# Designing a minibinder for DNA polymerase III subunit epsilon

The target is DNA polymerase III subunit epsilon, from Gammaproteobacteria.

Target sequence: MTAMSTAITRQIVLDTETTGMNQIGAHYEGHKIIEIGAVEVINRRLTGNNFHVYLKPDRLVDPEAFGVHGIADEFLMDKPAFGDVVDEFLDYIRGAELVIHNASFDIGFMDYEFAKLNRGIPKTDTFCKVTDSLALARKMFPGKRNSLDALCSRYEIDNSKRTLHGRCSMPRFWPTFI

Starting binder: MSEEDRLVELVAEDLKQIGGNSALQRILVAYYIVYIAEDGRDRFSDEDVKRIFRRANERLAEEARRQ

Structure prediction before any mutation:
């Protein structure tokens, strides 16, 4: 009898921002990732080995998306393309458990970006375990709003990245996204 | 030390390490949901989690005032 119990699970907690999303059909079609933010957790401790990049999408950010994340087209003009960082990104996530809120959204975008590079990169769930924290939150807190924004607001976690930099005036009607 | 007290300390230390990077602070919420669920103890209600984060933020505010 051989017991193999010494593997340490490396978790990467990850979130992306995009140029927008489609309401009909594939949510990622025609859109691009513009920010990847991730932290590494080993033995329930942050290691400080973070991955945080902004990406040039070579298209405009939809106004509704800009209203949510505050990332302007001008800010993105001098950022690398997704293909410029993909090898570093793959090395960062390969073999890890990815913890993502509403994971199908981000995984859909990632797999779409991987496929467009035409480099034979397989789907993320073949080389990462994917854990959806939204699904867990819904199970833990039924009947409550469990979007990441709702949780941040409810738990008083700073979500100020959604403030428009250099643009102090907000539209009179700010769309609420789930 | 209770499980809640341990989580308060963990959350406070993690938020301190992240500092003012709100993009990374926001994704830590996702991690703590998974962490609580994986503990296998359905002991923490939404009100308990709210209290944990409030206590962690209060601890950070106290530390900031001492500096």
């Amino acid at each position: 009898m051989t017991a193999m119990s010494t593997a340490i699970t490396r978790q990467i907690v990850l979130d992306t921002e995009t140029t927008g999303m489609n309401q009909i059909g594939a949510h990622y079609e025609g859109h691009k990732i513009i920010e990847i933010g991730a932290v590494e957790v080993i033995n329930r401790r942050l290691t400080g080995n973070n991955f945080h990049v902004y990406l040039k999408p070579d298209r405009l950010v939809d106004p509704e998306a800009f209203g949510v994340h505050g990332i302007a087209d001008e800010f993105l003009m001098d950022k690398p393309a997704f293909g410029d960082v993909v090898d570093e990104f793959l090395d960062y996530i390969r073999g890890a458990e990815l913890v993502i809120h509403n994971a199908s959204f981000d995984i859909g975008f990632m797999d779409y970006e991987f496929a467009k590079l035409n480099r034979g990169i397989p789907k993320t769930d073949t080389f990462c375990k994917v854990t959806d924290s939204l699904a867990l939150a819904r199970k833990m807190f039924p009947g409550k709003r469990n979007s990441l924004d709702a949780l941040c607001s409810r738990y008083e976690i700073d979500n100020s990245k959604r403030t428009l930099h250099g643009r102090c005036s907000m539209p009179r009607f700010w769309p609420t996204f789930i | 030390m209770s499980e809640e007290d341990r989580l308060v300390e963990l959350v406070a230390e993690d938020l301190k390490q992240i500092g003012g990077n709100s993009a990374l602070q926001r994704i830590l919420v996702a991690y703590y949901i998974v962490y609580i669920a994986e503990d296998g103890r359905d002991r923490f209600s939404d009100e308990d989690v709210k209290r944990i984060f409030r206590r962690a933020n209060e601890r950070l505010a106290e530390e900031a005032r001492r500096q």

Every structure here, and every gain, loss or lack of change in binding, is a computational estimate rather than a measurement.

## Helix 2 and the contacts of helix 3

The first candidate makes L24F and I27L in the binder's helix 2. L24 rests on target G37 and V39, and I27 on target V13, D15, A38 and V39. Do these mutations help or hurt?

Prediction: They help, and this becomes the working design. F24 trades G37 for N50 and H52 while keeping V39, and L27 adds target L14 to its neighbours. The pair probably covers the target's strands more fully, though the credit cannot be divided.

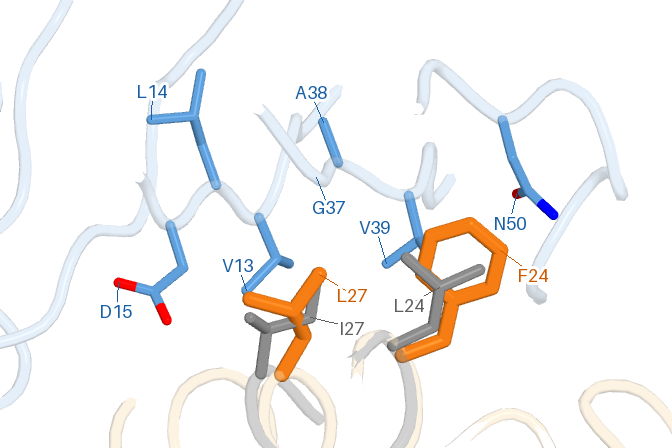
L24F and I27L by target V13, L14, V39 and N50, with old side chains gray, new ones orange and target residues blue. Throughout, dashed lines are the polar contacts of just the one model drawn; only those that persist from model to model count as bonds in the text.

Binder D39, in helix 2, forms a salt bridge with target R44, and V49, in helix 3, leans on target Y155. What happens to predicted binding if we go with D39W and V49Y?

Prediction: It gets weaker, so both are dropped. The new aromatic side chains only graze those partners. A charge pair and a snug contact seem to have been exchanged for bulk that finds little to hold.

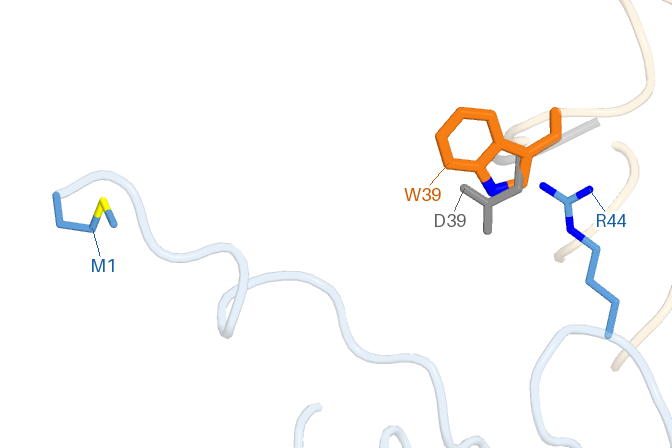
D39W with target R44 and M1.

Binder S45, in a loop, brushes target F141, while K50, in helix 3, lies against target Y155. What would you expect S45I and K50L to do to binding, if anything?

Prediction: Probably nothing, and the working design stays. I45 is still marginal and L50 still meets Y155. The lysine's carbon chain may already supply what leucine offers.

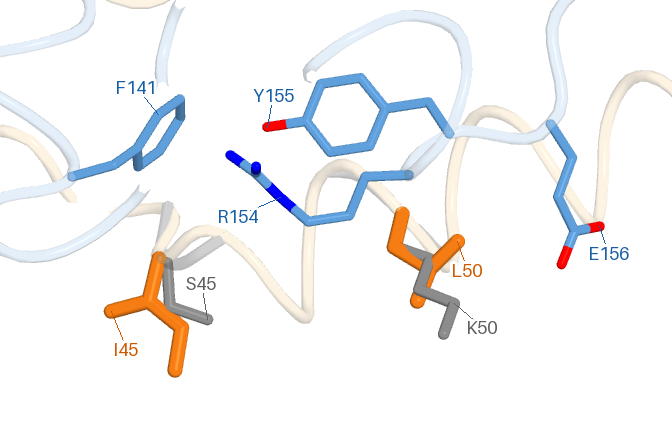
S45I and K50L near target F141 and Y155.

## Along the face of helix 2

Binder A30 sits just within reach of target V13, V99, H101, S133 and L148. Binder I33 contacts target S133, L136, A137 and F141. Are A30I and I33V mutations we would regret ordering?

Prediction: Probably, as binding gets much worse, and neither is kept. I30 presses against V13, V99, H101 and L148, while V33 loses S133 and F141. The larger residue at 30 may prop the helix out of place as the smaller one at 33 leaves a gap.

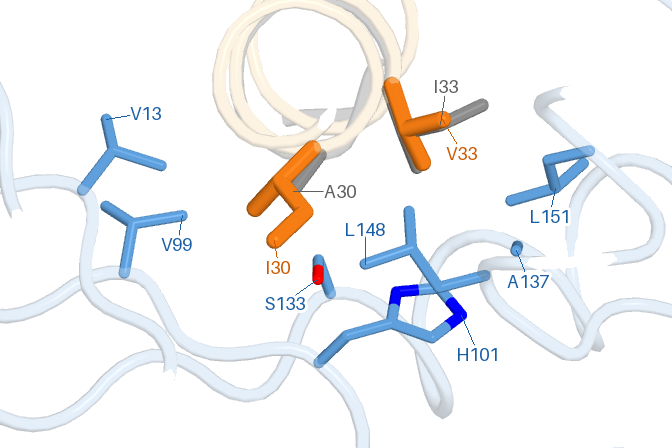
A30I and I33V among target V13, V99, H101, S133, A137 and L148.

Binder N21, in the loop before helix 2, skims target H52, and Q25 skims target I157 and D158. Are N21F and Q25I expected to increase affinity?

Prediction: No, a large decrease is expected, and both are set aside. I25 settles against I157, and F21 finds no lasting partner. The contacts do not explain a loss this size, though the loop's shape might depend on asparagine.

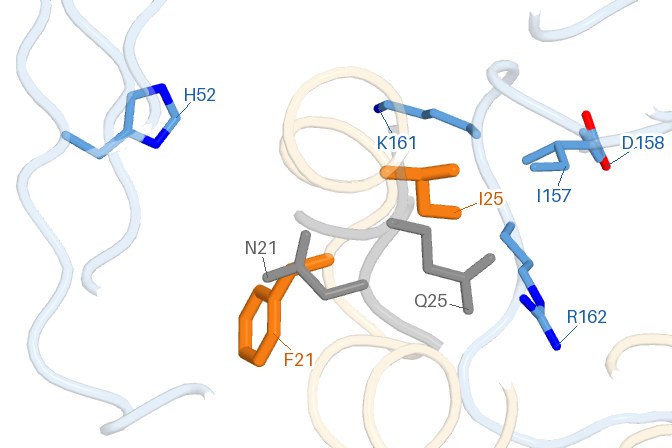
N21F and Q25I near target H52, I157 and D158.

Binder R26 makes salt bridges to target D15 and D149, hydrogen bonds to N159, and lies against L148 and R162. Binder I33 occupies its patch by target S133, L136, A137 and F141. Do R26N and I33F help or hurt?

Prediction: They hurt badly and are discarded. N26 retains only L148, while F33 leaves S133 and L136 for M140, L151 and Y155. Two acidic groups lose their positive partner, a plausible cost, although the displaced contacts at 33 may matter too.

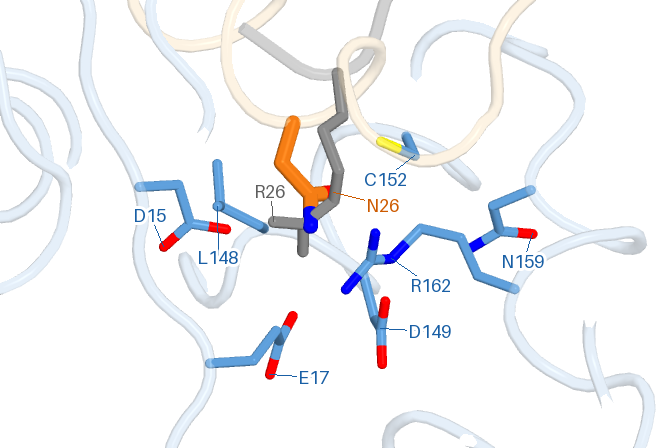
R26N with target D15, L148, D149 and N159.

Binder F24 covers target V39, N50 and H52, and V34 nestles among target V99, T131, S133 and L136. What happens to predicted binding with F24L and V34A?

Prediction: It is roughly unchanged, so we keep the working design. L24 returns to G37 and V39, and A34 has only faint contact with V99 and L136. Neither larger side chain appears essential, which hints that L27 mattered in the first candidate.

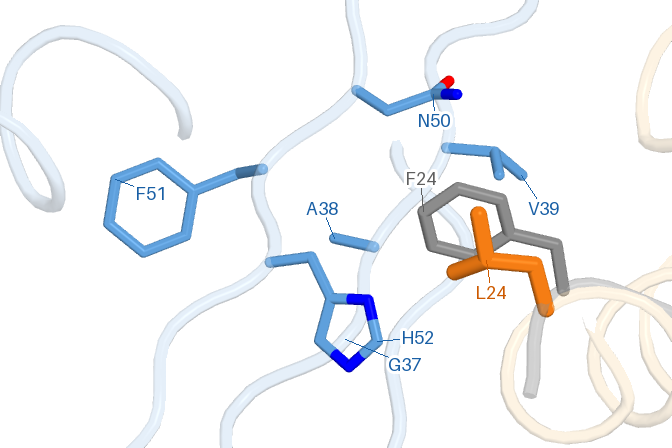
F24L by target G37, V39, N50 and H52.

Binder R26 pairs with target D15 and D149, whereas binder E38 sits near a like charge, target E97. What would you expect from R26L and E38W?

Prediction: Probably weaker binding, and neither is adopted. W38 removes the like-charge pairing and meets target L136, K139 and M140, while L26 touches L148 and C152. The added nonpolar contact apparently cannot repay the lost salt bridges.

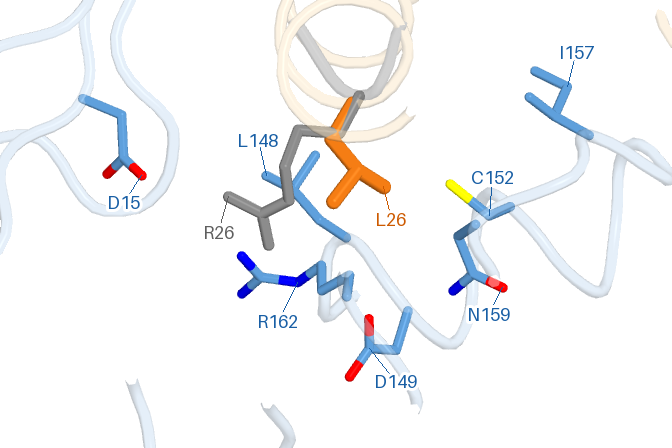
R26L with target D15, L148, D149 and C152.

## Helix 3 and the flanks of the interface

Binder Y31, in helix 2, rests on target V13 and V41. D46, in helix 3, lies by target F141, forms salt bridges with K144 and R154, and hydrogen bonds to Y155. Would we regret ordering Y31V and D46Y?

Prediction: Probably, since binding gets worse, and the working design stands. V31 keeps both partners, and Y46 hydrogen bonds to R154 but cannot form salt bridges. Binder V34 also loses most of its contacts. The missing negative charge is one likely cause.

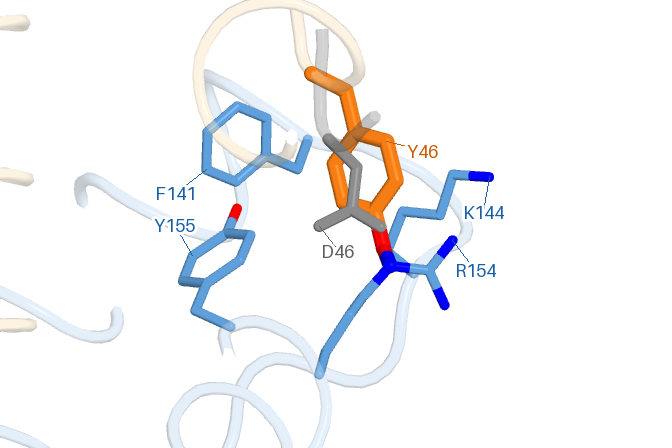
D46Y with target F141, K144, R154 and Y155.

Binder Q17, in helix 1, touches target L46, while A23, in helix 2, has no consistent partner. Are Q17D and A23Q expected to increase affinity?

Prediction: No, no real change is expected, and neither is kept. D17 largely withdraws from L46, and Q23 hydrogen bonds to target E35. Small effects may cancel, or the new bond may be worth little more than the bonds to water it replaces.

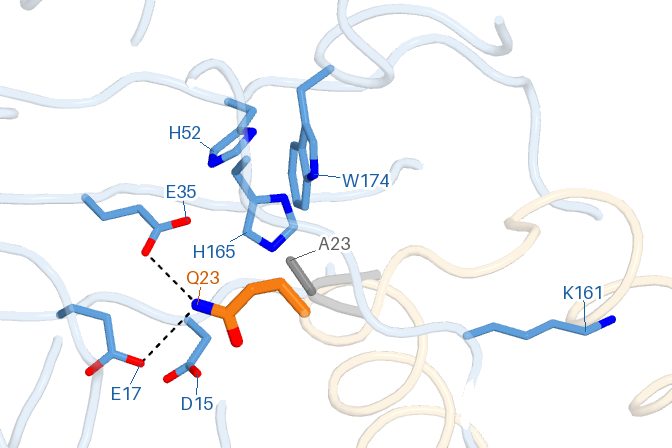
A23Q near target E35, H52 and K161.

Binder L10, in helix 1, just reaches target R45, and N57, in helix 3, just reaches target E156. Do L10A and N57K help or hurt?

Prediction: They help, and both enter the working design. A10 makes no persistent contact. K57 forms a salt bridge with E156 and hydrogen bonds to the backbone of target Y155 and E156. A long, positive side chain seems well suited to this acidic edge, though its effect is not separated from that of L10A.

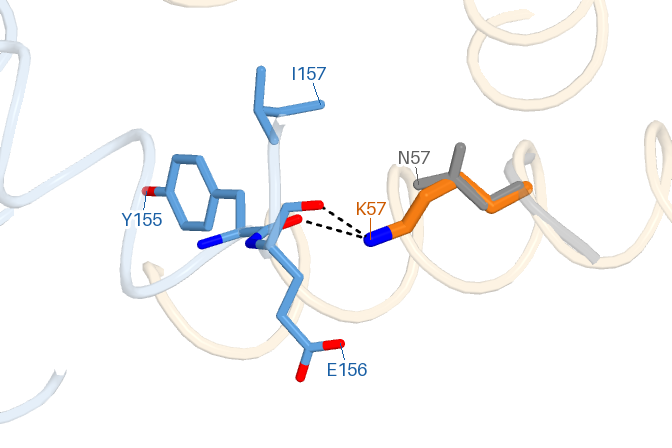
N57K beside target Y155, E156 and I157.

Binder A30 lightly contacts target V13, V99, H101, S133 and L148, and Y35, further along helix 2, lies against target R44. What happens to predicted binding with A30I and Y35W?

Prediction: It gets weaker, and both are left behind. W35 keeps R44. I30 again makes firmer contacts, but binder I33 loses target S133 and L136. Since I33 itself is unchanged this time, crowding at 30 looks more plausible.

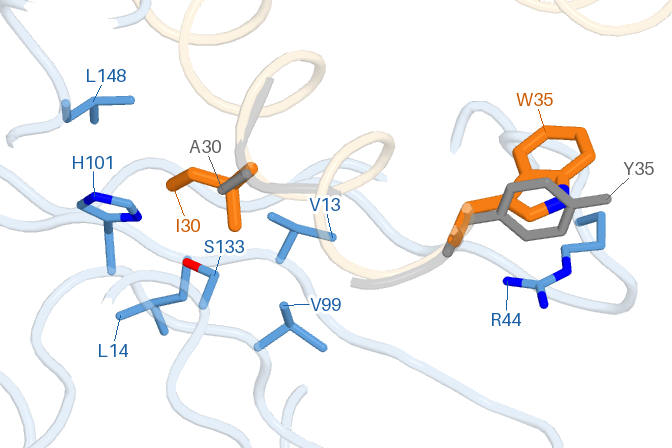
A30I and Y35W with target V13, R44, V99, H101 and L148.

In the working design, binder A23 now grazes target E35, H52 and K161, and Y35 still rests on target R44. What would you expect A23Q and Y35Q to do?

Prediction: Probably nothing, so the working design is unchanged. Q23 hydrogen bonds to E35 and H52, while Q35 only skims target Q11 and R44. Either a gain offsets a loss, or neither position contributes much.

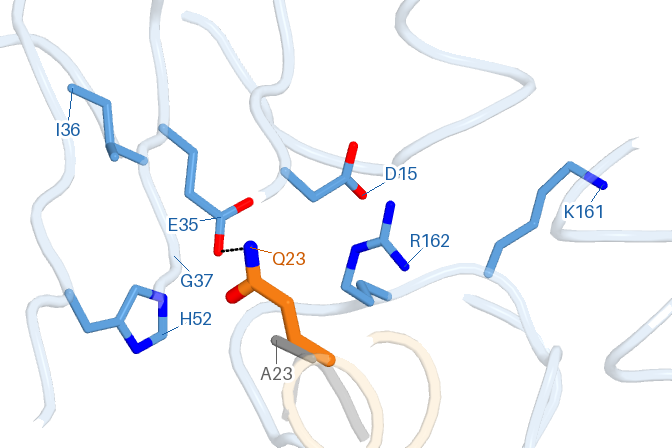
A23Q with target E35, H52 and K161.

## Helix 1 and the neighbouring helices

Binder Q17 touches target L46 and hydrogen bonds to its backbone, while F24 spans target V39, N50 and H52. Are Q17V and F24I an order we would regret?

Prediction: Probably, because binding gets worse, and we keep neither. V17 loses contact with the target, and I24 retains V39 but turns toward W174 and P175. Aspartate at 17 and leucine at 24 were tolerated earlier, so the trouble may be that valine and isoleucine, branched close to the backbone, suit these helical sites less well.

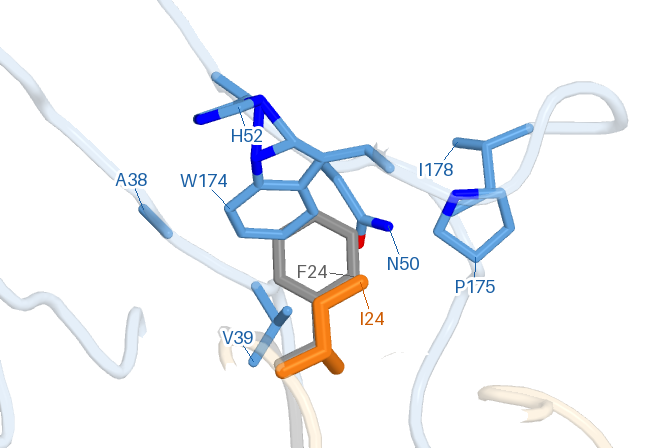
F24I among target V39, N50, H52, W174 and P175.

Binder D14, in helix 1, contacts target L46, and I36, in helix 2, contacts target M140. Are D14E and I36V expected to increase affinity?

Prediction: No, a large decrease is expected, and the pair is discarded. E14 keeps L46, hydrogen bonds to its backbone and also reaches target R45, while V36 still meets M140. These contacts do not account for the loss.

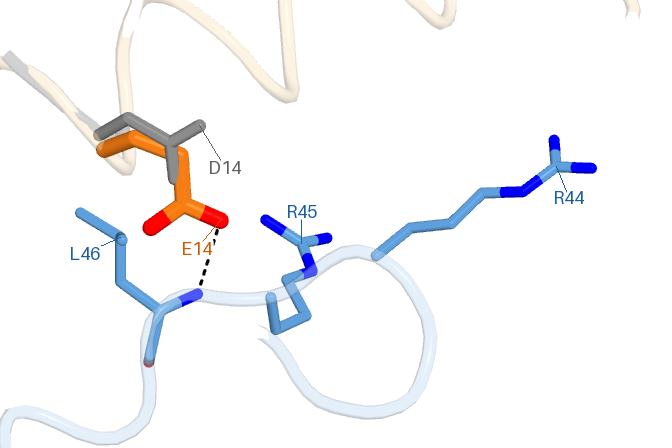
D14E beside target R44, R45 and L46.

Binder A23 lies at the fringe of target E35, H52 and K161. Binder D46 sits against target F141 and Y155 and pairs with K144 and R154. Do A23Q and D46R help or hurt?

Prediction: They hurt greatly, and the working design stays. Q23 again bonds to E35, but R46 retains only F141. A23Q appeared in two neutral candidates, so suspicion falls on bringing a positive charge to the site beside K144 and R154.

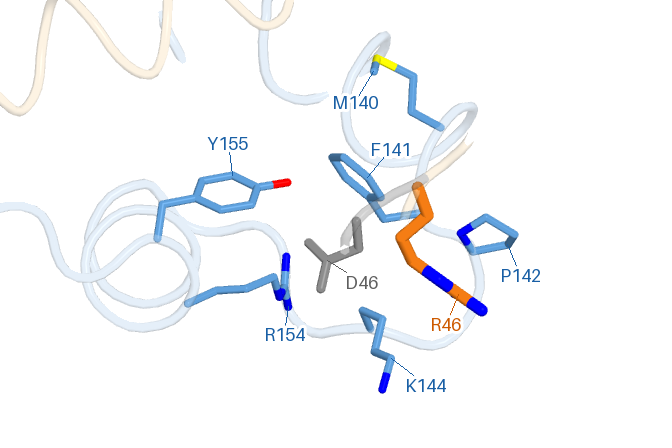
D46R with target F141, K144, R154 and Y155.

Binder L15, in helix 1, brushes target I157, and A30 has its light contacts around target V13, H101 and L148. What happens to predicted binding with L15S and A30L?

Prediction: It gets much weaker, and both are dropped. S15 meets target W174, and L30 pushes against V13, H101 and L148. Binder I33 once more loses target S133 and L136, consistent with too much bulk at 30. Removing L15 might also loosen the binder's own fold.

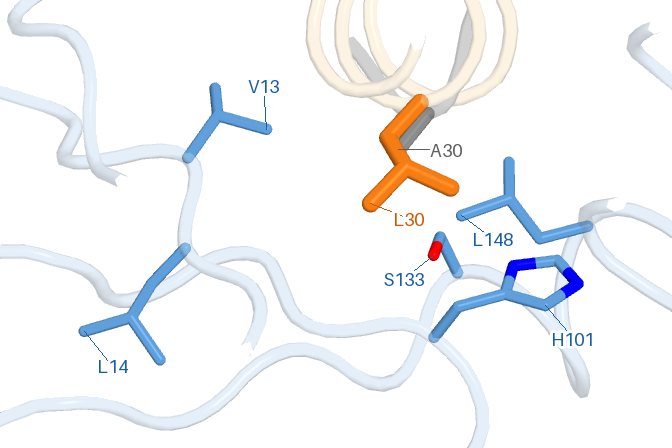
A30L among target V13, H101, S133 and L148.

Binder R26 bridges target D15 and D149, and I33 fits against target S133, L136, A137 and F141. What would you expect R26E and I33L to do?

Prediction: Probably weaken binding, so neither is carried forward. E26 gains a salt bridge to target K161 and still bonds to N159, but now faces two like charges in D15 and D149. L33 gives up S133 and L136 and picks up M140. Both charge repulsion and altered fit could contribute.

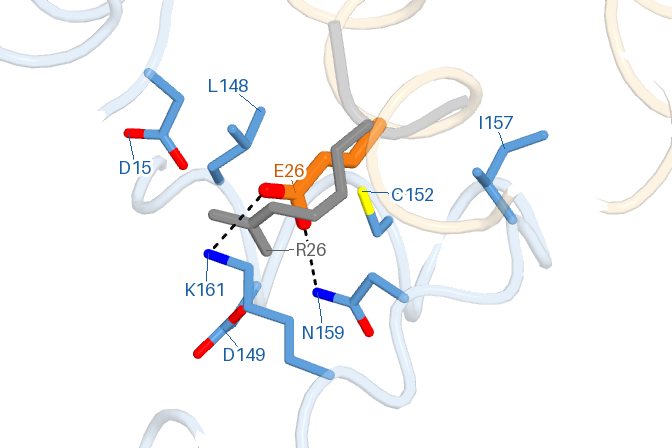
R26E with target D15, D149, N159 and K161.

## What the target wants from a binder

The best design carries L10A, L24F, I27L and N57K, and is predicted to bind far better than the starting binder.

Its sequence: MSEEDRLVEAVAEDLKQIGGNSAFQRLLVAYYIVYIAEDGRDRFSDEDVKRIFRRAKERLAEEARRQ

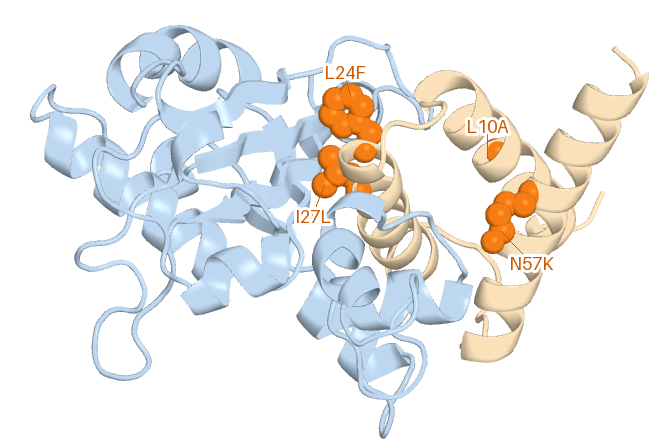
The whole complex, with the target pale blue, the binder pale orange and side chains that differ from the start as orange spheres.

Because mutations come in pairs, preferences at single positions remain inferences. The predictions favor a largely nonpolar face on binder helix 2, with L27 over the target's strands, V29 against target L148 and L151, and I33 by target L136 and F141. Binder position 24 appears to accept phenylalanine or leucine. Position 30 seems to need a small residue, since every candidate enlarging its alanine fares worse.

Around that face, the predictions favor complementary charges: binder R26 for target D15 and D149, D46 for target K144 and R154, K57 for target E156, and probably D39 for target R44. Binder positions 23, 34, 45 and 50 look more forgiving.

They argue against removing or reversing those charges, crowding position 30 and reshaping I33. They also give no reason to add hydrophobic bulk at the rim, where a larger side chain often finds little to hold.